# Fitting a helical minibinder to phage antitermination protein Q

The site on phage antitermination protein Q from Hahella poses a mixed chemical problem: its helices expose leucine, isoleucine, valine and methionine among acidic and basic side chains. A binder has to cover the nonpolar surface without stranding the charges around it. All structures and binding effects here come from computation, and only experiments could confirm them.

Target sequence: MTDSILLDVTRDWLVRYGRWVRAGGVLPRFERVETCLDDYDGSELLTDDQALIVDKALALLSRVQPFEGKAIKWAYIDRREIRVIARDLGRSYGAARELLRMGECIMSGLLQPHLPTHLLVDRVRNGR

Starting binder, 63 residues: MLKNLTKKELEEIFLALSIFFGKLFEAYLKAEEEGDGDGTDKEIESFAKAMKEVRKEIKEVQQ

Computed backbone of the complex, before any changes:
Amino acid sequence: MTDSILLDVTRDWLVRYGRWVRAGGVLPRFERVETCLDDYDGSELLTDDQALIVDKALALLSRVQPFEGKAIKWAYIDRREIRVIARDLGRSYGAARELLRMGECIMSGLLQPHLPTHLLVDRVRNGR
Amino acid sequence: MLKNLTKKELEEIFLALSIFFGKLFEAYLKAEEEGDGDGTDKEIESFAKAMKEVRKEIKEVQQ
């Protein structure tokens, strides 16, 4: 509930980053990916540059806060529910939810300089 | 040092640290492009330590 605009945009980028990872990442493994236009409408994917920024931010998060990083990867790349993440970590539902929330907070800070500035500025000036 | 703060105050500090960590991330990306990939490691470790201390205090207040 704290900074809902920044957090909402961050979560949207994390969802799109997960799609990017599951679609094979930066480079096609073989040159056949260019023929898969039917799999993309293109409008809801991160660009490769945006996805690489998220990837580097998530690598840094995982380096400094490993459990938060793992929670983010499991939630957004693997699409695990919080209940499953809690079981796999051996923690309560509330503890796993808190880990995920803390990870999202860190990612929002790391990504904030790369998010659309006009959206953030407009929300601050109009908010409240 | 962090004693007597509420959970909400600690979470606000954690968010502020996270935002400032984003500025350090910019410096990290720049250093990496210039071939000085560990040029920000000391600063990163200091912030990781500070964030870990705030997170620890949040968990203690929850108990």

The binder's first helix lays Phe14, Phe21 and Phe25 against the target, and its second contributes Ile44, Ala48 and Met51. Mutations are always in the binder, and each mutant is built on and compared with the working design, the best so far.

## Leu15Ser, Glu34Lys and Gly39Ile

Carrying Leu15Ser, Glu34Lys and Gly39Ile, the binder is probably weaker than the starting design. No reliable binding mode emerges. Only Leu15 had a steady contact, with target Cys105, so losing its nonpolar bulk may matter, but the mutations cannot be separated.

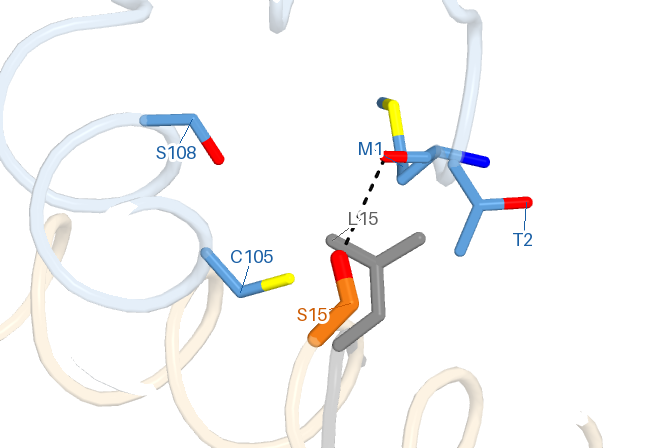
Leu15Ser near target Cys105 and Ser108, with the old side chain gray, the new one orange and target residues blue. Here and below, any dashes link polar atoms that lie close in one sampled model; the text follows the consensus of the predictions, so the two can differ.

## Glu11His

The Glu11His variant shows essentially unchanged predicted binding. Glu11 sits near the like-charged target Glu98, while histidine only grazes Glu98 and Met102. Removing that apparent repulsion gains nothing evident, and the starting design stays.

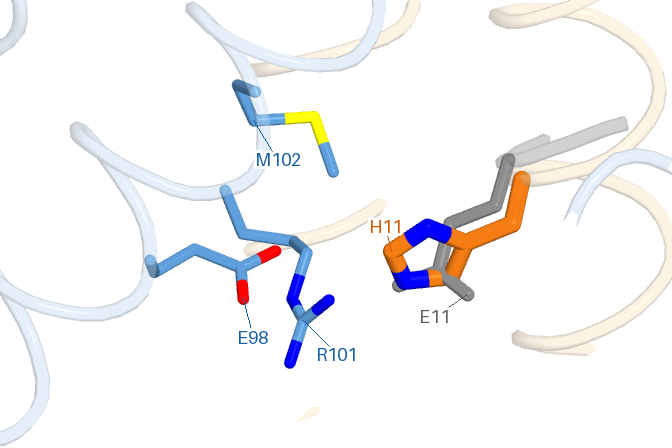
Glu11His near target Glu98, Arg101 and Met102.

## Phe14Tyr

Following Phe14Tyr, the binder is expected to bind about as strongly as before. Both rings lie against target Met102, Cys105 and Ile106. The added hydroxyl seems tolerated but finds no partner, and Phe14 is kept.

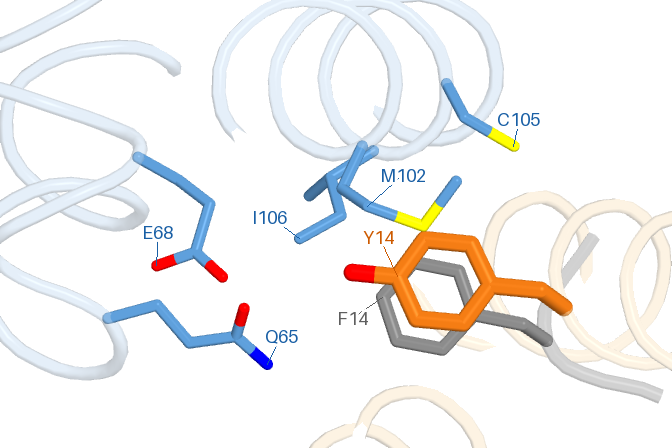
Phe14Tyr beside target Met102, Cys105 and Ile106.

## Ile58Glu

With Ile58Glu, the binder is probably weaker. Ile58, on the second helix, only brushes target Glu98, yet the mutant cannot be placed with confidence. Bringing two carboxylates together could explain this, as could disturbing the binder's own packing.

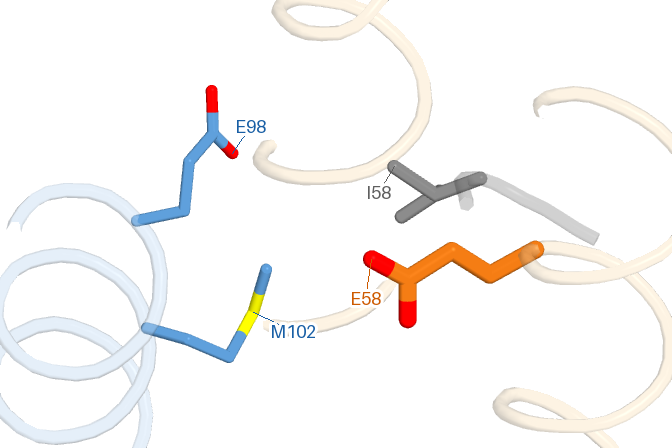
Ile58Glu near target Glu98 and Met102.

## Leu29Val, Met51Gln and Arg55Gln

The Leu29Val, Met51Gln and Arg55Gln variant shows reduced predicted binding. Its position on the target becomes uncertain. Previously, Leu29 rested on target Lys56, Met51 covered Ile106 and Arg55 formed a salt bridge with Glu68. A shorter side chain, added polarity and a lost charge could each contribute.

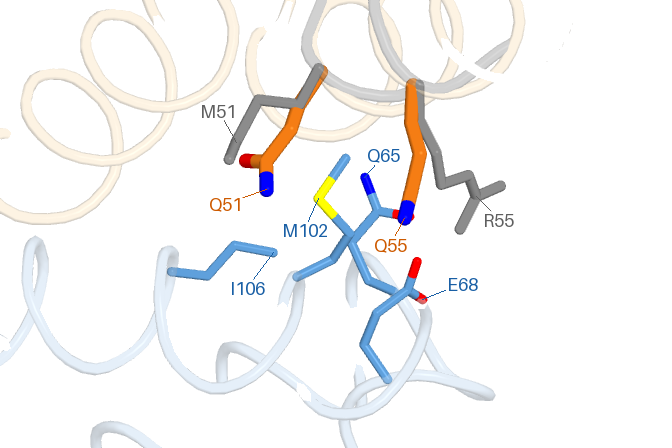
Arg55Gln and Met51Gln overlaid on the earlier pose, near target Glu68 and Ile106.

## Ile44Gln

Following Ile44Gln, the binder is expected to bind more weakly. Ile44 meets target Leu60, whereas the mutant has no well-defined placement. An amide is probably a poor neighbor for leucine, which offers no hydrogen bonds to replace those with water.

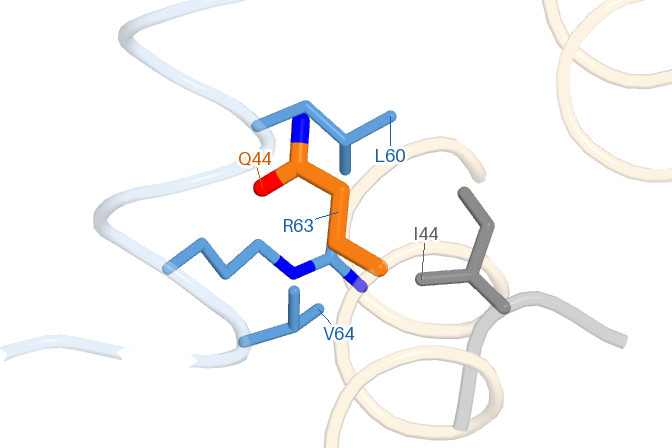
Ile44Gln overlaid on the earlier pose, near target Leu60 and Val64.

## Leu29Tyr

Carrying Leu29Tyr, the binder is probably weaker. Leu29 lies along target Lys56, whose long hydrocarbon stem can serve as a packing surface. With tyrosine, no dependable complex emerges, suggesting that a broad, rigid ring fits this spot poorly.

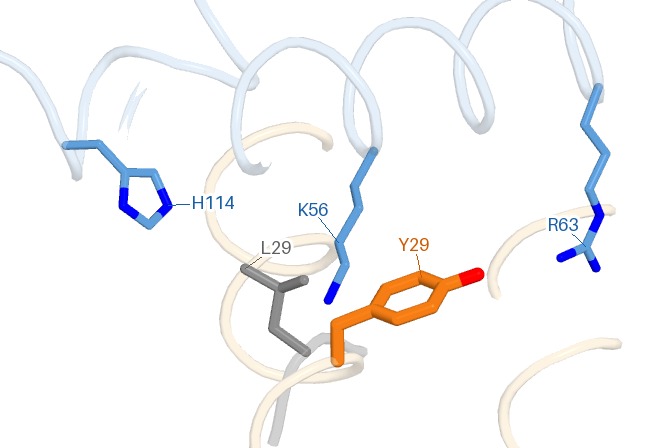
Leu29Tyr overlaid on the earlier pose, near target Lys56, Arg63 and His114.

## Ala16Glu, Ser18Lys and Lys49Glu

The Ala16Glu, Ser18Lys and Lys49Glu variant shows greatly improved predicted binding and becomes the working design. Ser18 simply touched target Cys105. Lys18 lies across Cys105 and Gly109, hydrogen-bonds to Ser108 and forms a salt bridge with Asp3, so both its stem and its charged tip find partners. Glu49 gains a hydrogen bond to target Gln65, while position 16 still has no steady contact.

The binder also shifts. Its Gly22 makes a backbone-to-backbone hydrogen bond with target Gly109, Phe21 reaches Gly109, and Phe25 reaches Leu60. Binder Phe14 leaves Met102 and Ile106, and Leu15 leaves Cys105. Lys18 is a plausible contributor, but the gain belongs to the mutations together.

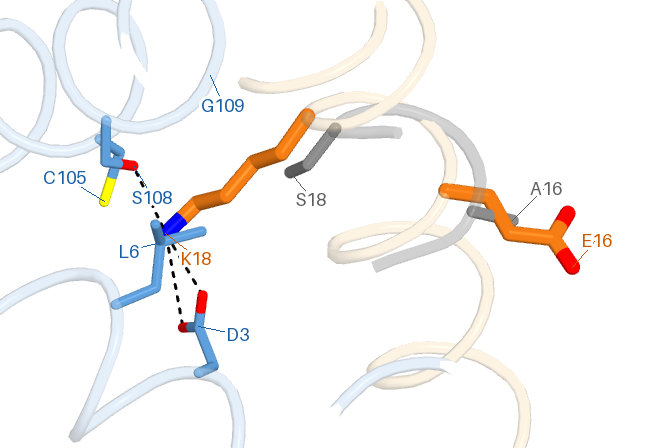
Ser18Lys and Ala16Glu, with the old binder overlaid on the new pose, near target Asp3, Cys105, Ser108 and Gly109.

## Asn4Glu, Ala48Thr and Arg55Met

Following Asn4Glu, Ala48Thr and Arg55Met, the binder is expected to bind far more weakly. In the shifted pose, Arg55 pairs with target Glu98 and rests on Met102. Methionine touches Met102 and Ile106 but cannot supply the salt bridge. Ala48 sat against target Gln65, whereas threonine only skims Val64, and position 4 stays out of contact. Binder Glu49 also loses Gln65, and Phe25 loses Ile53. The lost polar pairings may explain the drop.

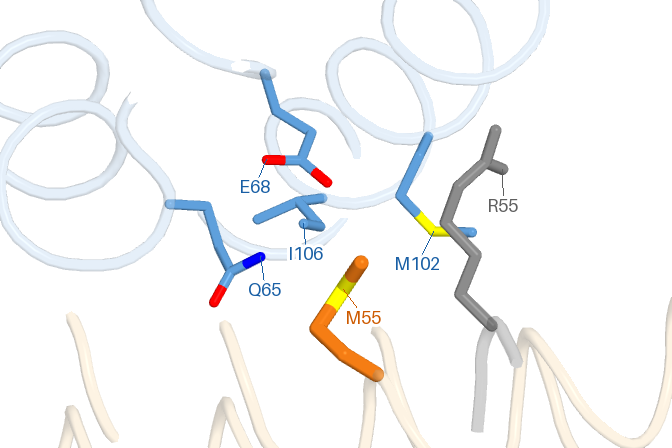
Arg55Met, with the old binder overlaid on the new pose, near target Met102 and Ile106.

## Glu45Tyr, Phe47Asn and Arg55Met

With Glu45Tyr, Phe47Asn and Arg55Met, the binder is probably much weaker. Its placement is unresolved. Glu45 only grazed target Val64 and Gln65, and Phe47 had no steady target contact, though it may support the binder's fold. Arg55's bridge to Glu98 is again removed, but not in isolation.

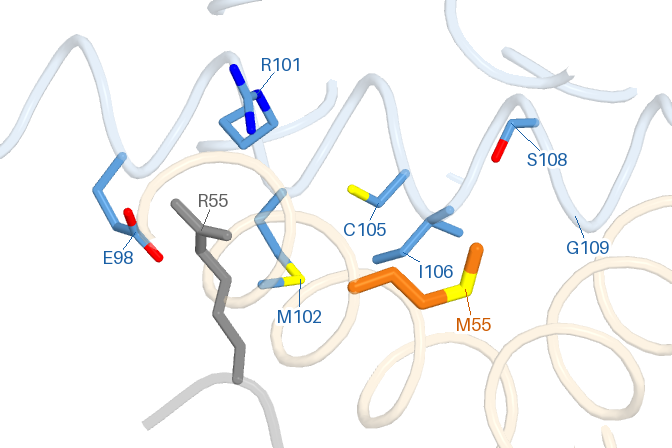
Arg55Met overlaid on the earlier pose, near target Glu98, Arg101 and Met102.

## Leu15Pro, Lys18Ala and Phe25Gln

The Leu15Pro, Lys18Ala and Phe25Gln variant shows sharply reduced predicted binding. No convincing complex forms, and each mutation is suspect. Leu15 has little contact, but proline can break its helix. Alanine cannot make Lys18's polar bonds, and glutamine replaces a ring nestled among target Ile53, Lys56, Ala57, Leu60, Leu110 and His114.

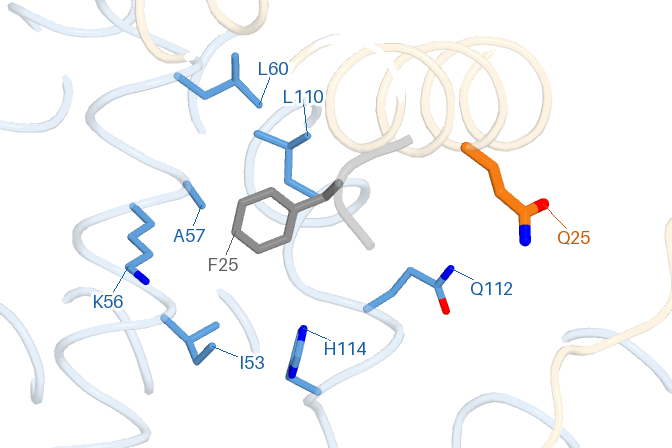
Phe25Gln overlaid on the earlier pose, near target Ala57, Leu60 and Leu110.

## Phe21Val

Following Phe21Val, the binder is expected to bind more strongly, and the mutation is carried forward. Valine keeps the ring's contacts with target Gly109 and Leu110 but gives up Ile106. Binder Ala48 now reaches Ile106, Ile44 reaches Leu110 and Phe14 regains Met102, although Phe25 loses Ile53. A smaller nonpolar side chain apparently lets both helices settle against the target.

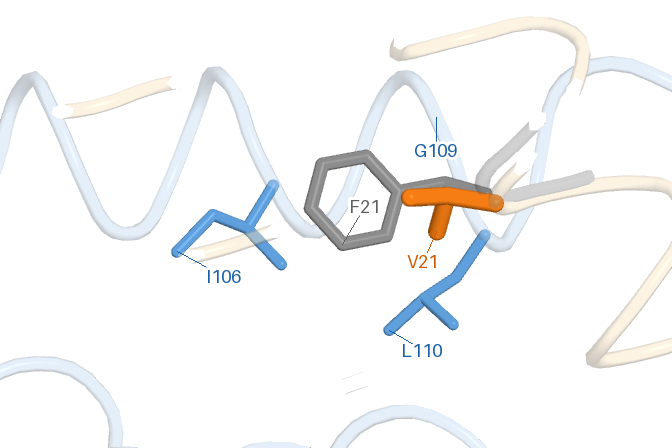
Phe21Val beside target Ile106, Gly109 and Leu110.

## Leu15Ala, Glu32Asp and Ala48Leu

Carrying Leu15Ala, Glu32Asp and Ala48Leu, the binder is probably much weaker. Ala15 loses faint contacts near the target's N terminus. Asp32 keeps the salt bridge to target Lys56 but no longer lies along it. Leu48 retains Ile106, adds Val64 and hydrogen-bonds through backbone to Gln65. Farther away, binder Gly22 and Glu26 lose their hydrogen bonds to Gly109 and His114. The bulkier Leu48 may lever the first helix away, though this is not tested alone.

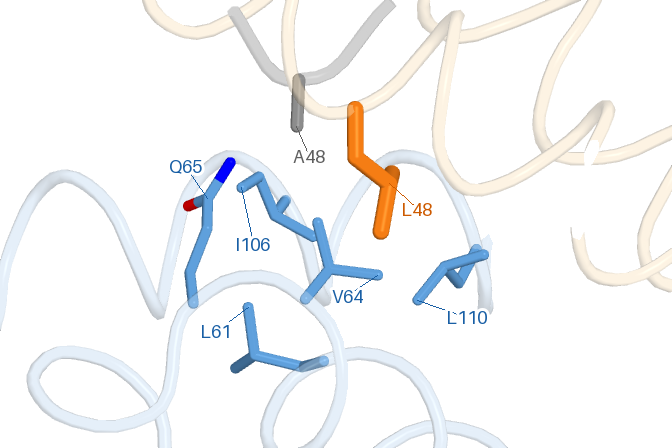
Ala48Leu beside target Val64, Gln65 and Ile106.

## Leu29Ala, Asp41Phe and Glu45Leu

The Leu29Ala, Asp41Phe and Glu45Leu variant shows greatly reduced predicted binding. It finds no consistent seat. Asp41 had paired with target Arg63, both acids had touched Val64, and Leu29 had covered Lys56. The added hydrophobic bulk seemingly cannot offset the lost charges and shortened residue 29.

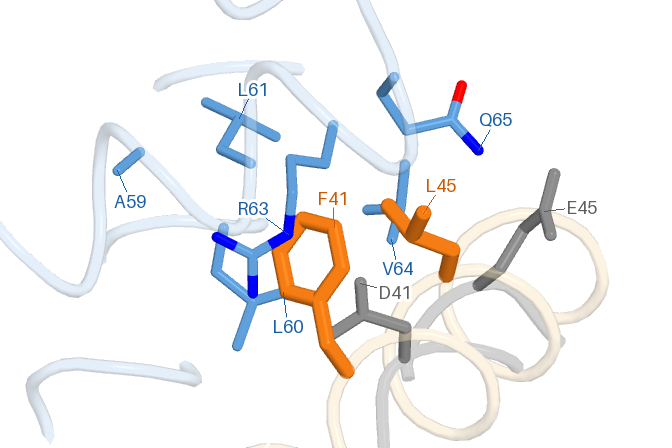
Asp41Phe and Glu45Leu overlaid on the earlier pose, near target Arg63 and Val64.

## Asp41Glu

Following Asp41Glu, the binder is expected to bind more strongly, and this becomes the working design. Glutamate keeps the salt bridge with target Arg63 and the contact with Val64, while also lying against Leu60 and Arg63. Binder Tyr28 gains a hydrogen bond to Arg63, though Glu32 loses its packing against Lys56. The extra methylene probably lets one residue both pair a charge and cover nonpolar surface.

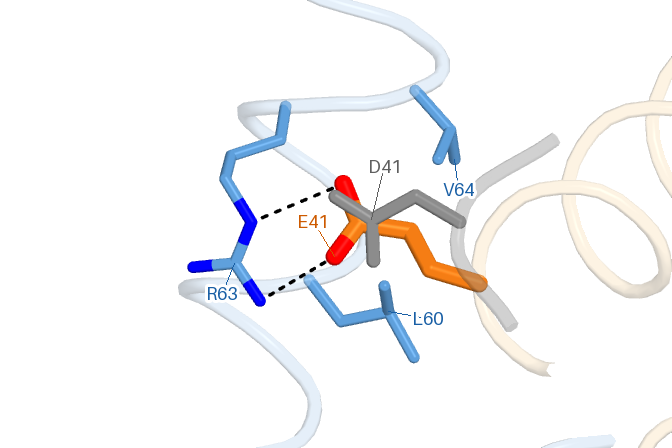
Asp41Glu beside target Leu60, Arg63 and Val64.

## Leu29Phe

With Leu29Phe, the binder is probably much weaker. The ring meets target Leu60 instead of Lys56. Binder Glu32 loses its salt bridge to Lys56, and Glu41 and Arg55 lose packing against Arg63 and Glu98. As with tyrosine, an aromatic ring seems the wrong shape here.

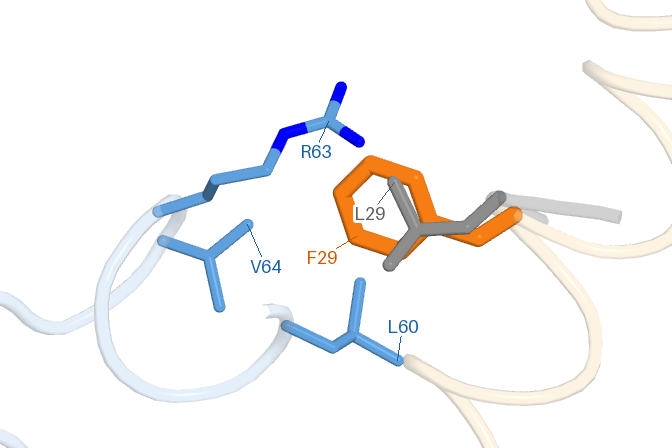
Leu29Phe, with the old binder overlaid on the new pose, near target Leu60 and Arg63.

## Val21Ser, Glu41Ser and Glu45Val

The Val21Ser, Glu41Ser and Glu45Val variant shows sharply reduced predicted binding. Ser21 hardly reaches target Gly109 and Leu110. Ser41 loses the Arg63 salt bridge and only brushes Leu60 and Val64, while Val45 preserves contact with Val64. The serines are the likelier cause, being short and polar where coverage is needed.

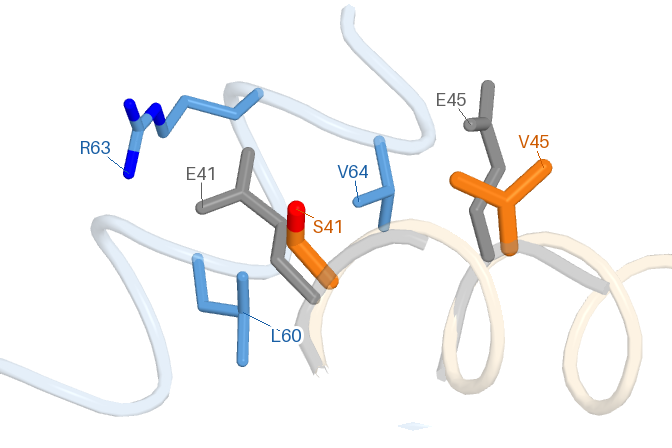
Glu41Ser and Glu45Val beside target Leu60, Arg63 and Val64.

## Lys18Asn, Asp38Glu and Arg55Phe

Following Lys18Asn, Asp38Glu and Arg55Phe, the binder is expected to bind more weakly. Asn18 hydrogen-bonds to target Ser108 and the Cys105 backbone but loses the Asp3 bridge. Phe55 touches target Met1 and Met102 but gives up Glu98, and position 38 remains out of contact. Binder Ile44 and Met51 also lose Leu110 and Met102. The neutral contacts apparently fall short of replacing the salt bridges.

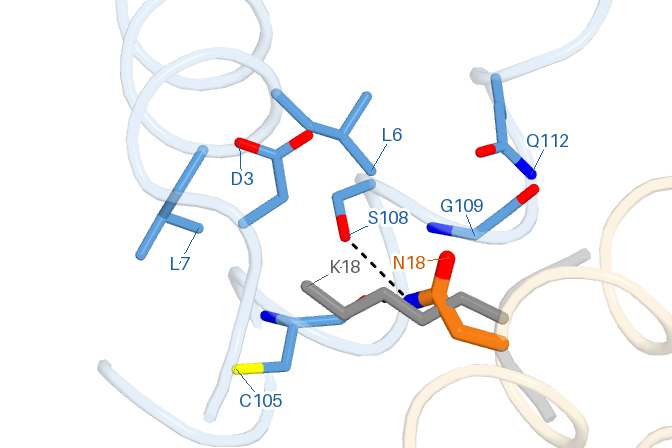
Lys18Asn near target Asp3, Cys105 and Ser108.

## Phe14Met

Carrying Phe14Met, the binder is probably much weaker. Phe14 covers target Met102 and Cys105, whereas the mutant cannot be placed reliably. Since tyrosine was tolerated in the starting design, a flat, rigid ring may matter more here than hydrophobicity alone.

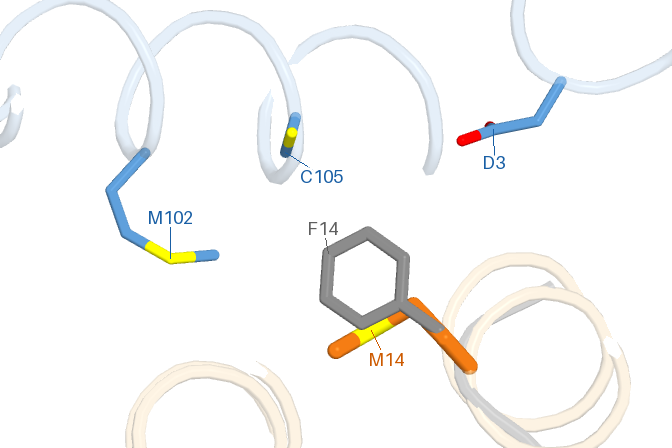
Phe14Met overlaid on the earlier pose, near target Met102 and Cys105.

## What this target wants from a binder

The best design carries Ala16Glu, Ser18Lys, Phe21Val, Asp41Glu and Lys49Glu. It has a confidently modelled interface and is predicted to bind far better than the start.

Final sequence: MLKNLTKKELEEIFLELKIFVGKLFEAYLKAEEEGDGDGTEKEIESFAEAMKEVRKEIKEVQQ

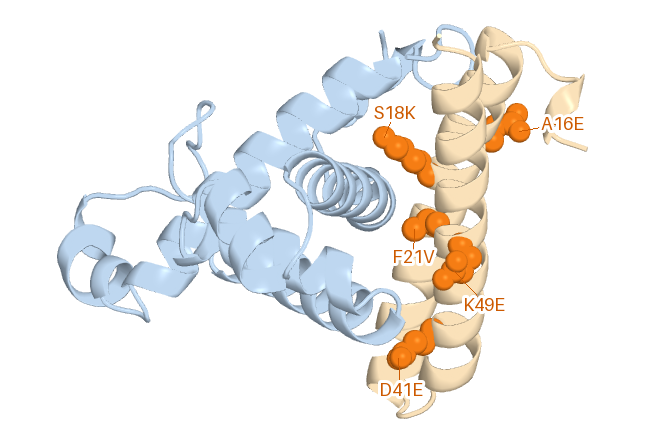
The final complex, with the target pale blue, the binder pale orange and side chains that differ from the start as orange spheres.

The predictions favor a nonpolar center with carefully sized side chains. They support an aromatic ring at binder position 14 over target Met102 and Cys105, a compact valine at 21 against Gly109 and Leu110, leucine at 29 along Lys56, and isoleucine at 44 against Leu60. Binder Gly22, Phe25, Ala48 and Met51 complete this surface, though none is tested alone.

Around it, the predictions favor long charged side chains that both pack and pair. Glu41 with target Arg63 has the most direct support. Binder Lys18 with Asp3, Glu32 with Lys56, Glu49 with Gln65 and Arg55 with Glu98 are supported only by combined mutations.

They disfavor aromatic rings at 29, methionine at 14, glutamine at 44 and glutamate at 58. Less certainly, they warn against enlarging Ala48, placing serine at 21 or trading the outer salt bridges for neutral contacts.